# Side-chain changes in a nanobody designed against RhaR

The target was the L-rhamnose operon transcriptional activator RhaR from Gammaproteobacteria, possibly a single domain of it: MLLVKEFLDDFPQADVSLEELAQLAGLSPFHLVRTFQKQFGLPPHAYQIQARLRLAKTLLKQGVSISETAQECGFHDQSHLHRHFKKALGITPKQYARP

The starting binder was a 121-residue nanobody: QVQLVESGGGLVQAGGSLRLSCAASGFTDNNYSMWWYRQAPGKEREWVAAISSSGILTWYADSVKGRFTISRDNAKNTVYLQMNSLKPEDTAVYYCNVRKRISSDDYTIYWGQGTQVTVSA

Computed backbone of the complex, before any changes:
């Protein structure tokens, strides 16, 4: 489980499947999700979204555009970033970049 | 003070090989991932390869998979990019990038100055 967490923390933008993460852990996809959630409090895909948002916060503070931030963090587009960012932080990426 | 210094760039014929190095200094530990990015003239910067803080995990862009190999030597705080079967489209400035997670809420990102790689037909 530590290796899967390291992957998601270090490569948040990676387009990785549940099957690939499970193979990394030597588990079935079902067992990966249950074990990861038990150890870290979230399923792997939710954890990855949080890691992507942490990177997005850094990029926005450095003046990277919202479009480039979405791409660099592995979000499909600005709308995908906006939705998750606002849900987690209570403000939009635009508001965060300019407070 | 953190400093990243890239080296090993140059001119090479298509099909040739180069090995890039990035020496990192000023870090208090090895708990950071290391990345190679590249930027061709008139194009946006794109990631190429990455290696995890432990050095166990690697990740490659599809355009370089099977041709490029990233590695790190934590004793020297250095990341390497072995580039084989080079193509003219690999021509770019190659940048070293370090990402260090400071807390559960933050990353710190450092960039090198870049090293030019030119692949002639």
């Amino acid at each position: 489980m530590l290796l899967v967490k390291e992957f998601l923390d270090d490569f948040p933008q990676a387009d990785v499947s549940l099957e690939e993460l499970a193979q990394l852990a030597g588990l079935s996809p079902f067992h990966l999700v249950r074990t990861f959630q038990k150890q870290f409090g979230l399923p792997p895909h939710a954890y990855q979204i949080q890691a992507r948002l942490r990177l997005a916060k850094t990029l926005l503070k450095q003046g990277v555009s919202i479009s480039e931030t979405a791409q660099e963090c592995g979000f499909h587009d600005q709308s995908h970033l906006h939705r998750h960012f606002k849900k987690a932080l209570g403000i939009t990426p635009k508001q965060y970049a300019r407070p | 003070q953190v400093q990243l210094v890239e080296s090993g760039g140059g001119l090479v014929q298509a099909g040739g090989s180069l090995r890039l190095s990035c020496a990192a200094s000023g870090f208090t530990d090895n708990n950071y991932s290391m990345w190679w990015y590249r930027q061709a003239p008139g194009k946006e910067r794109e990631w190429v390869a990455a290696i995890s803080s432990s050095g166990i995990l690697t990740w490659y862009a599809d355009s370089v998979k099977g041709r490029f190999t990233i590695s790190r030597d934590n004793a020297k705080n250095t990341v390497y990019l072995q580039m084989n079967s080079l193509k003219p489209e690999d021509t770019a400035v190659y940048y070293c990038n370090v990402r260090k997670r400071i807390s559960s809420d933050d990353y710190t990102i450092y960039w090198g100055q870049g090293t030019q790689v030119t692949v002639s037909a």

The site comprised a helix and loop spanning target Leu3 to Ala14, together with a helical face bearing target Arg54, Leu55 and Thr58. In the starting design, the binder's CDR2 loop covered target Glu6, Phe7 and Phe11, while CDR3 reached across to the helical face.

All structures and outcomes were computed rather than measured, so every binding effect is a prediction. Numbering is sequential along each chain, not by an antibody scheme, and residues belong to the binder unless assigned to the target.

## Step 1. Arg99Gln

The binder with Arg99Gln, in CDR3, was expected to bind more avidly than the starting design. Glutamine gave up arginine's salt bridge to target Glu72 but kept the hydrogen bond to target Gln13 and the packing against target Leu55. Both Gln99 and Ser33 gained hydrogen bonds to the backbone of target Asp10, suggesting that the shorter, neutral amide fitted this spot better. The variant became the working design.

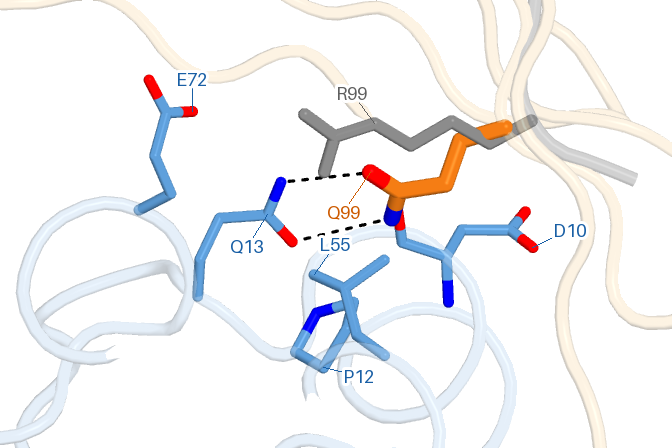
Arg99Gln near target Asp10, Gln13, Leu55 and Glu72, with the old side chain gray, the new one orange and target residues blue. These views use one predicted model apiece and draw its polar contacts as dashes; the discussion ignores those that don't recur across predictions.

## Step 2. Ser53Asn

Where Ser53Asn was made in CDR2, predicted affinity was preserved. Both residues hydrogen-bonded to target Asp10 through backbone and side chain, so either small polar group apparently served. Elsewhere, Glu44 approached the similarly charged target Glu68. Serine was retained.

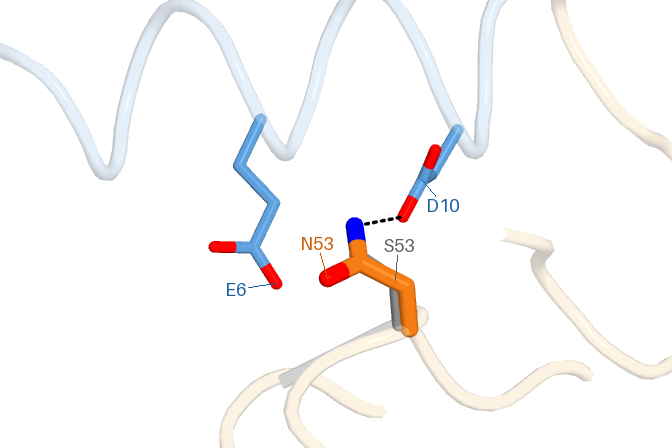
Ser53Asn beside target Glu6 and Asp10.

## Step 3. Ala50Pro and Leu57Val

In models of the complex, the Ala50Pro/Leu57Val variant bound far less favorably than the working design. These CDR2 residues had both rested against target Phe11, with Leu57 also reaching target Leu3, Glu6, Phe7 and Leu24. The variant could not be placed reliably. Proline may have distorted the backbone, or valine underfilled the hydrophobic patch, but their effects were not separated. Neither was kept.

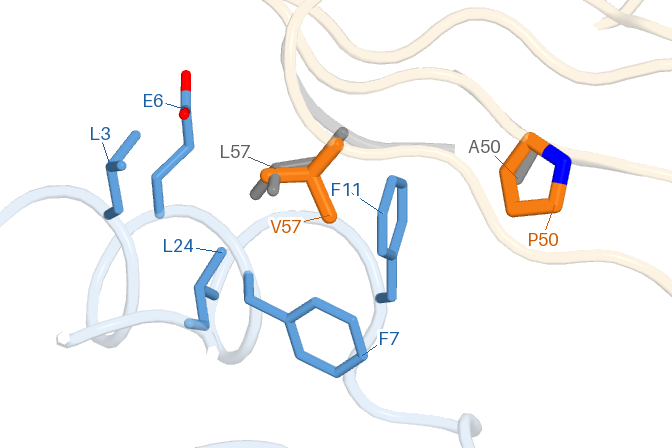
Ala50Pro and Leu57Val with target Leu3, Phe7, Phe11 and Leu24.

## Step 4. Arg101Tyr

Arg101Tyr, in CDR3, was a predicted impairment. Arginine had formed a salt bridge with target Asp9, despite lying near the positive target Lys5 and Arg54. Tyrosine merely leaned against target Arg54, and Gln99 lost its contacts with target Asp10 and Leu55. The charge pair was probably worth more than relief from repulsion, and arginine stayed.

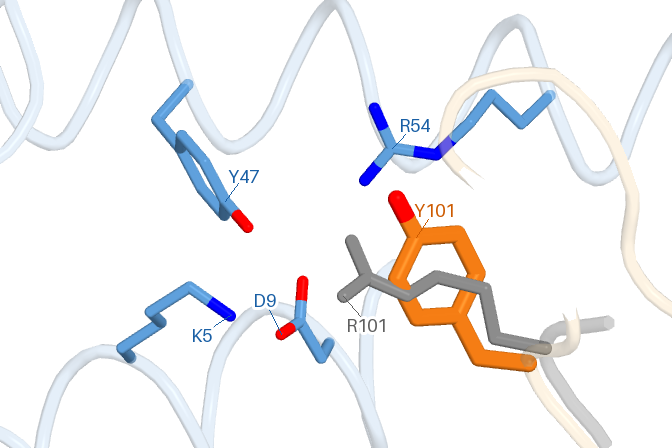
Arg101Tyr among target Lys5, Asp9 and Arg54.

## Step 5. Tyr107Val

In this binder, Tyr107Val did not appreciably alter predicted binding. Valine preserved this CDR3 position's packing against target Arg54 and Leu55 and its backbone hydrogen bond to target Thr58. Tyrosine's bond to the backbone of target Asp9 disappeared, as did Gln99's contacts with target Asp10 and Leu55, apparently at little cost. The change was not adopted.

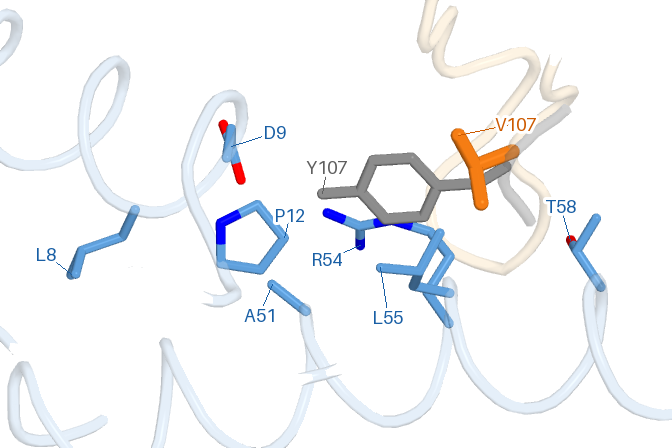
Tyr107Val with target Asp9, Arg54, Leu55 and Thr58.

## Step 6. Gln99Gly

In the Gln99Gly variant, the binder's modelled hold on the target was weaker. Lacking a side chain, glycine kept none of glutamine's contacts with target Asp10, Gln13 and Leu55, and Tyr107 lost its bond to target Asp9. A new hydrogen bond from Tyr37 to target Gln13 evidently did not compensate. Glutamine remained.

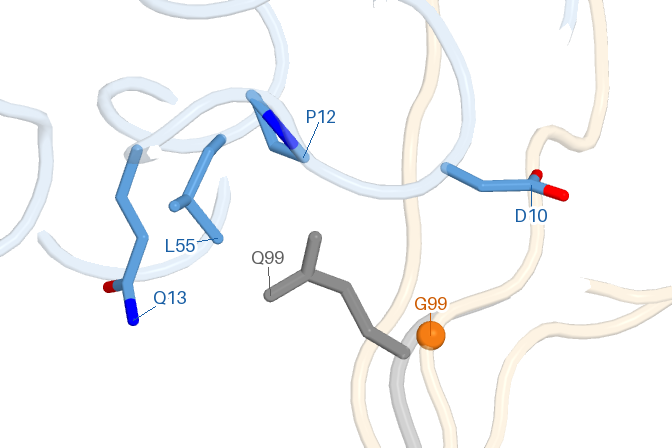
Gln99Gly near target Asp10, Gln13 and Leu55.

## Step 7. Ser33Lys and Ser53His

The binder with Ser33Lys in CDR1 and Ser53His in CDR2 was expected to bind far less avidly than the working design. Both serines had hydrogen-bonded to target Asp10, and no dependable bound arrangement emerged after their replacement. Crowding around that aspartate was a plausible cause, though neither change was isolated. Both were discarded.

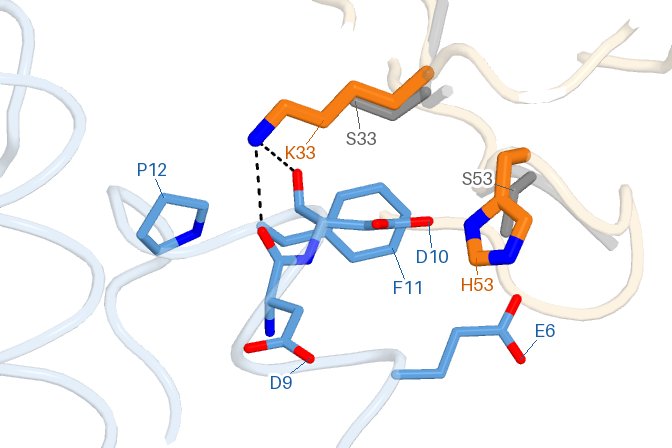
Ser33Lys and Ser53His around target Glu6, Asp10 and Phe11.

## Step 8. Ile56Leu

With Ile56Leu in CDR2, computed affinity held about steady. Isoleucine had only grazed target Leu3, whereas leucine settled against it. Reshaping this small hydrophobic contact seemed to matter little, and isoleucine was kept.

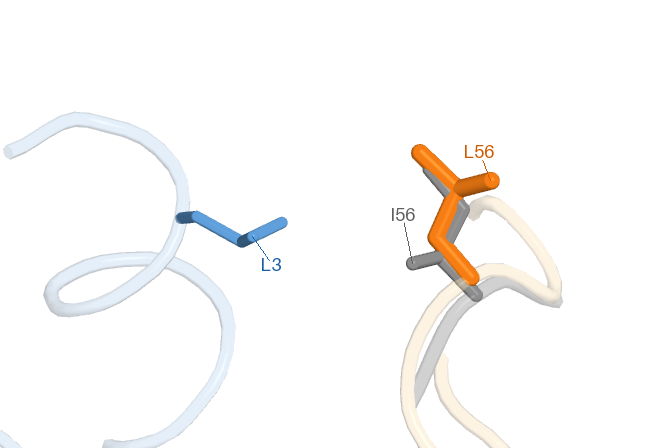
Ile56Leu beside target Leu3.

## Step 9. Met34Val and Asp106Gln

In the modelled complex, the Met34Val/Asp106Gln variant bound more favorably than the working design. Position 34, in CDR1, made no consistent target contact in either form. In CDR3, Asp106 had brushed target Arg54 and Lys57, while Gln106 brushed target Arg54 and Thr58. Neighboring Asp105 gained a salt bridge to target Lys57. This suggested an indirect benefit through loop positioning, attributable to neither change alone. Both were carried forward.

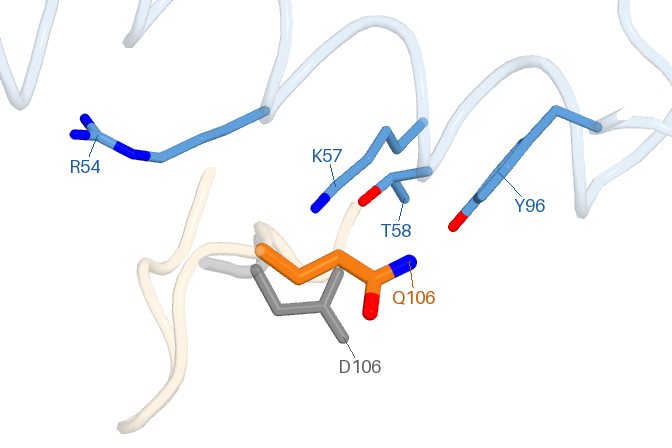
Asp106Gln near target Arg54, Lys57 and Thr58.

## Step 10. Thr108Glu

Thr108Glu, in CDR3, was predicted to make little difference. Threonine had made only marginal contact with target Thr58, and glutamate found no lasting partner, consistent with a peripheral position. The working design was unchanged.

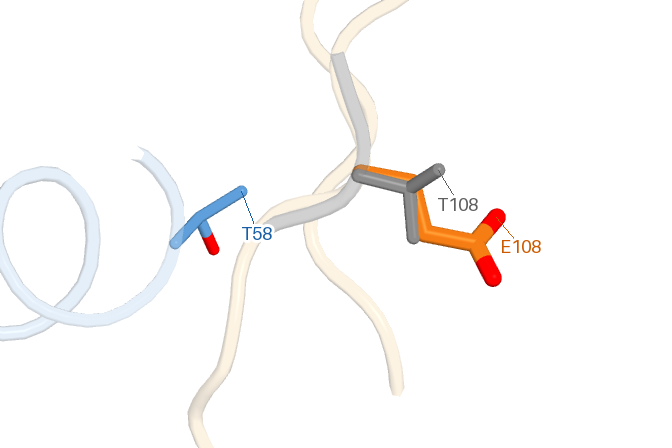
Thr108Glu beside target Thr58.

## Step 11. Arg101Thr

In this binder, Arg101Thr reduced predicted binding. In the working design, arginine now lay against target Asp9 and formed a salt bridge with target Asp10. Threonine engaged neither. Gln99's packing against target Leu55 and Asp105's salt bridge to target Lys57 also vanished. As with tyrosine, losing a long cationic side chain was the likely cost. Arginine was retained.

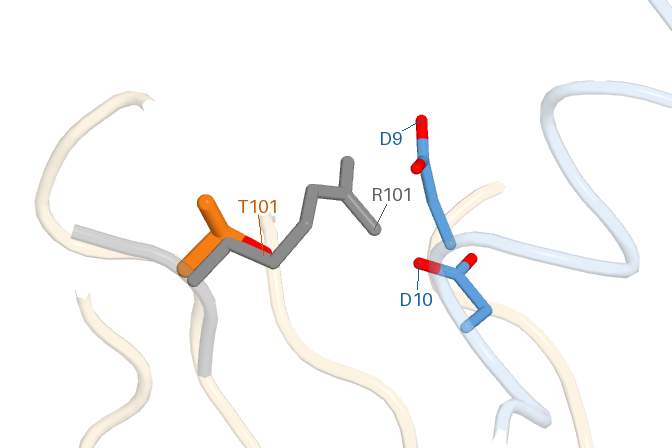
Arg101Thr with target Asp9 and Asp10.

## Step 12. Ile51Met

In the Ile51Met variant, the binder's computed hold on the target was weaker. Either residue at this CDR2 position only skimmed target Phe11, and the sole loss was Gln99's packing against target Leu55. The contacts did not readily explain the result. The change was dropped.

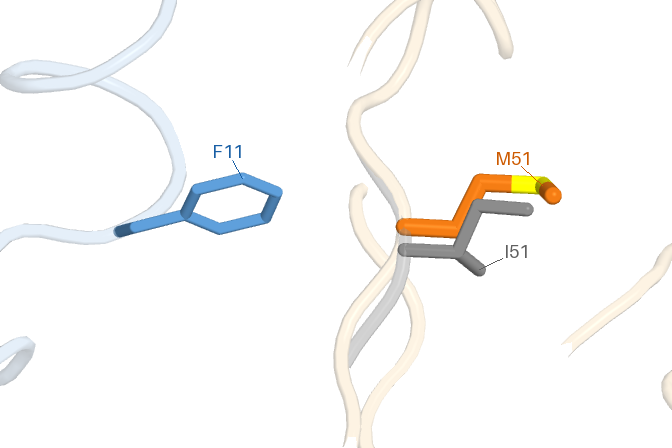
Ile51Met beside target Phe11.

## Step 13. Gln99Gly and Ile109Leu

The binder with Gln99Gly and Ile109Leu was expected to bind far less avidly than the working design. Glycine again forfeited all of glutamine's contacts. Further along CDR3, Ile109 had spanned target Leu55, Thr58 and Leu59, whereas the differently branched leucine reached only the first. Trp59 also lost contact with target Val16, and Tyr107 its bond to target Asp9. This comparison could not apportion the loss, and neither change was kept.

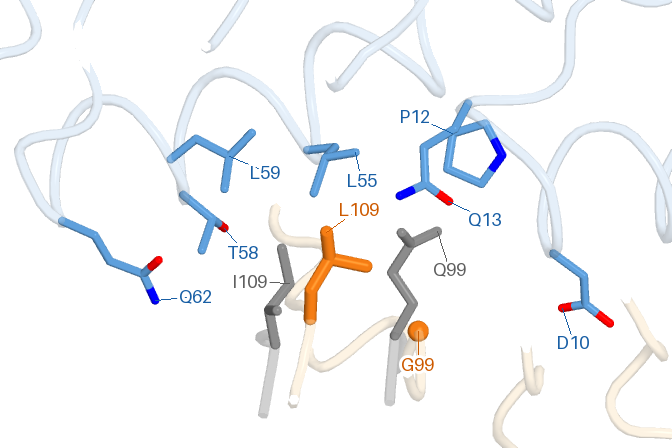
Gln99Gly and Ile109Leu with target Asp10, Gln13, Leu55, Thr58 and Leu59.

## Step 14. Gln99Gly

Where Gln99Gly was made alone in the current working design, predicted affinity fell sharply. Its contacts with target Asp10, Gln13 and Leu55 disappeared, along with Trp59's packing against target Phe11 and Tyr107's bond to target Asp9, although Trp111 gained a hydrogen bond to target Gln62. Glycine thus sufficed for a large loss, leaving the effect of Ile109Leu unresolved. Glutamine stayed.

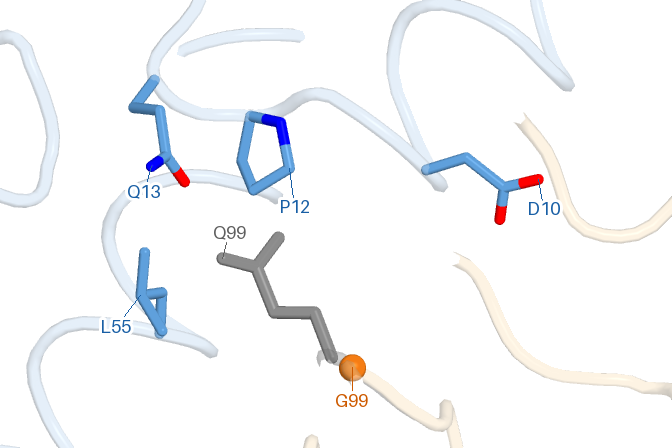
Gln99Gly among target Asp10, Pro12, Gln13 and Leu55.

## Step 15. Trp59Leu

In models of the complex, the Trp59Leu variant bound more favorably than the working design. This CDR2 tryptophan had spread over target Phe7, Phe11, Ala14, Val16 and Glu20, while leucine touched only the two phenylalanines. A compact aliphatic group may have fitted the rings more comfortably, although the contacts alone did not explain the gain. The change was carried forward.

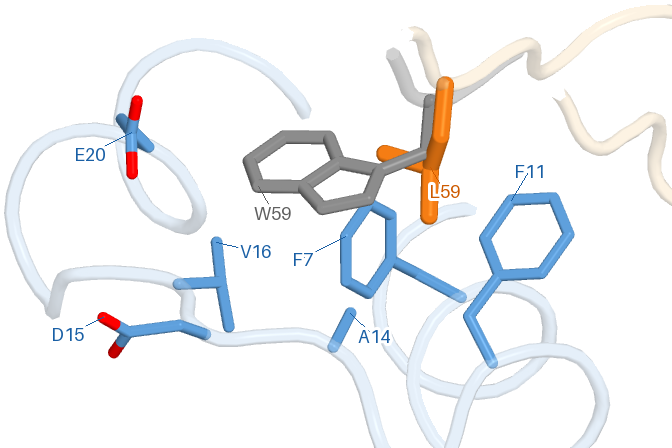
Trp59Leu with target Phe7, Phe11, Ala14, Val16 and Glu20.

## Step 16. Ser33His and Leu57Val

Ser33His with Leu57Val was predicted to be a severe impairment. Ser33 had hydrogen-bonded to the backbone of target Asp10 and nestled against target Phe11, while Leu57 had covered the adjacent hydrophobic patch. The variant had no reliable placement. Added bulk at 33, shorter reach at 57, or both could have been responsible. Neither change was adopted.

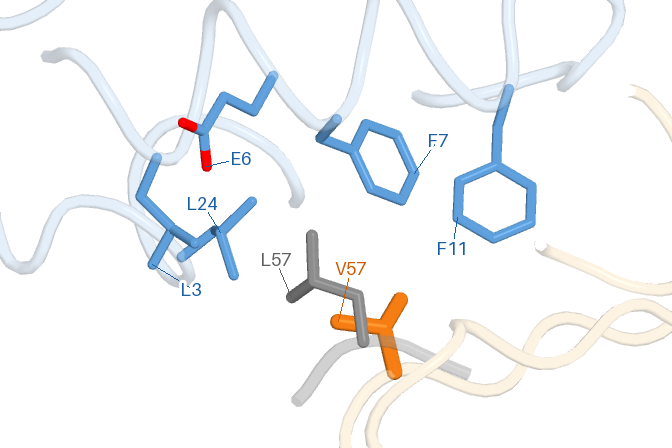
Leu57Val among target Leu3, Phe7, Phe11 and Leu24.

## The final design and what the predictions favored

The best design combined Met34Val, Trp59Leu, Arg99Gln and Asp106Gln: QVQLVESGGGLVQAGGSLRLSCAASGFTDNNYSVWWYRQAPGKEREWVAAISSSGILTLYADSVKGRFTISRDNAKNTVYLQMNSLKPEDTAVYYCNVQKRISSDQYTIYWGQGTQVTVSA

It was predicted to bind far better than the starting design, and its interface was modelled with confidence.

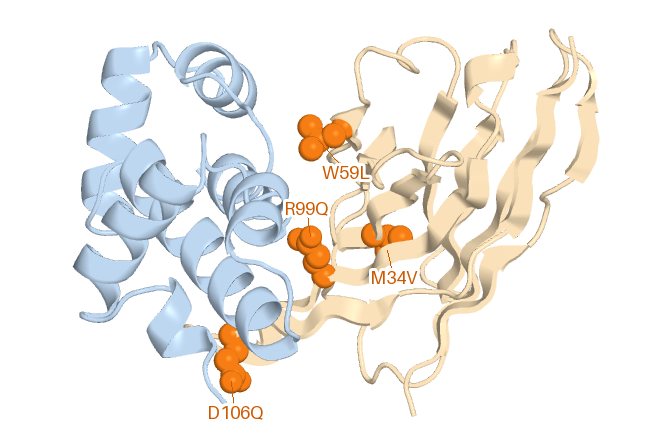
The final complex, with the target pale blue, the binder pale orange and side chains differing from the start as orange spheres.

The predictions favored hydrophobic cover for the patch around target Phe7 and Phe11, supplied by Trp35, Ala50, Leu57 and Leu59, with leucine preferred to tryptophan at 59. Small polar residues at 33 and 52 to 54 hydrogen-bonded to target Glu6 and Asp10. In CDR3, the models preferred glutamine at 99, facing target Gln13, and arginine at 101, beside the target's aspartates. Tyr107 and Ile109 covered the helix around target Leu55, with valine tolerated at 107.

The predictions disfavored glycine at 99, tyrosine or threonine at 101, and methionine at 51. Proline at 50, bulky residues at 33, histidine at 53 and valine at 57 also warranted caution, although each was tested only within a pair.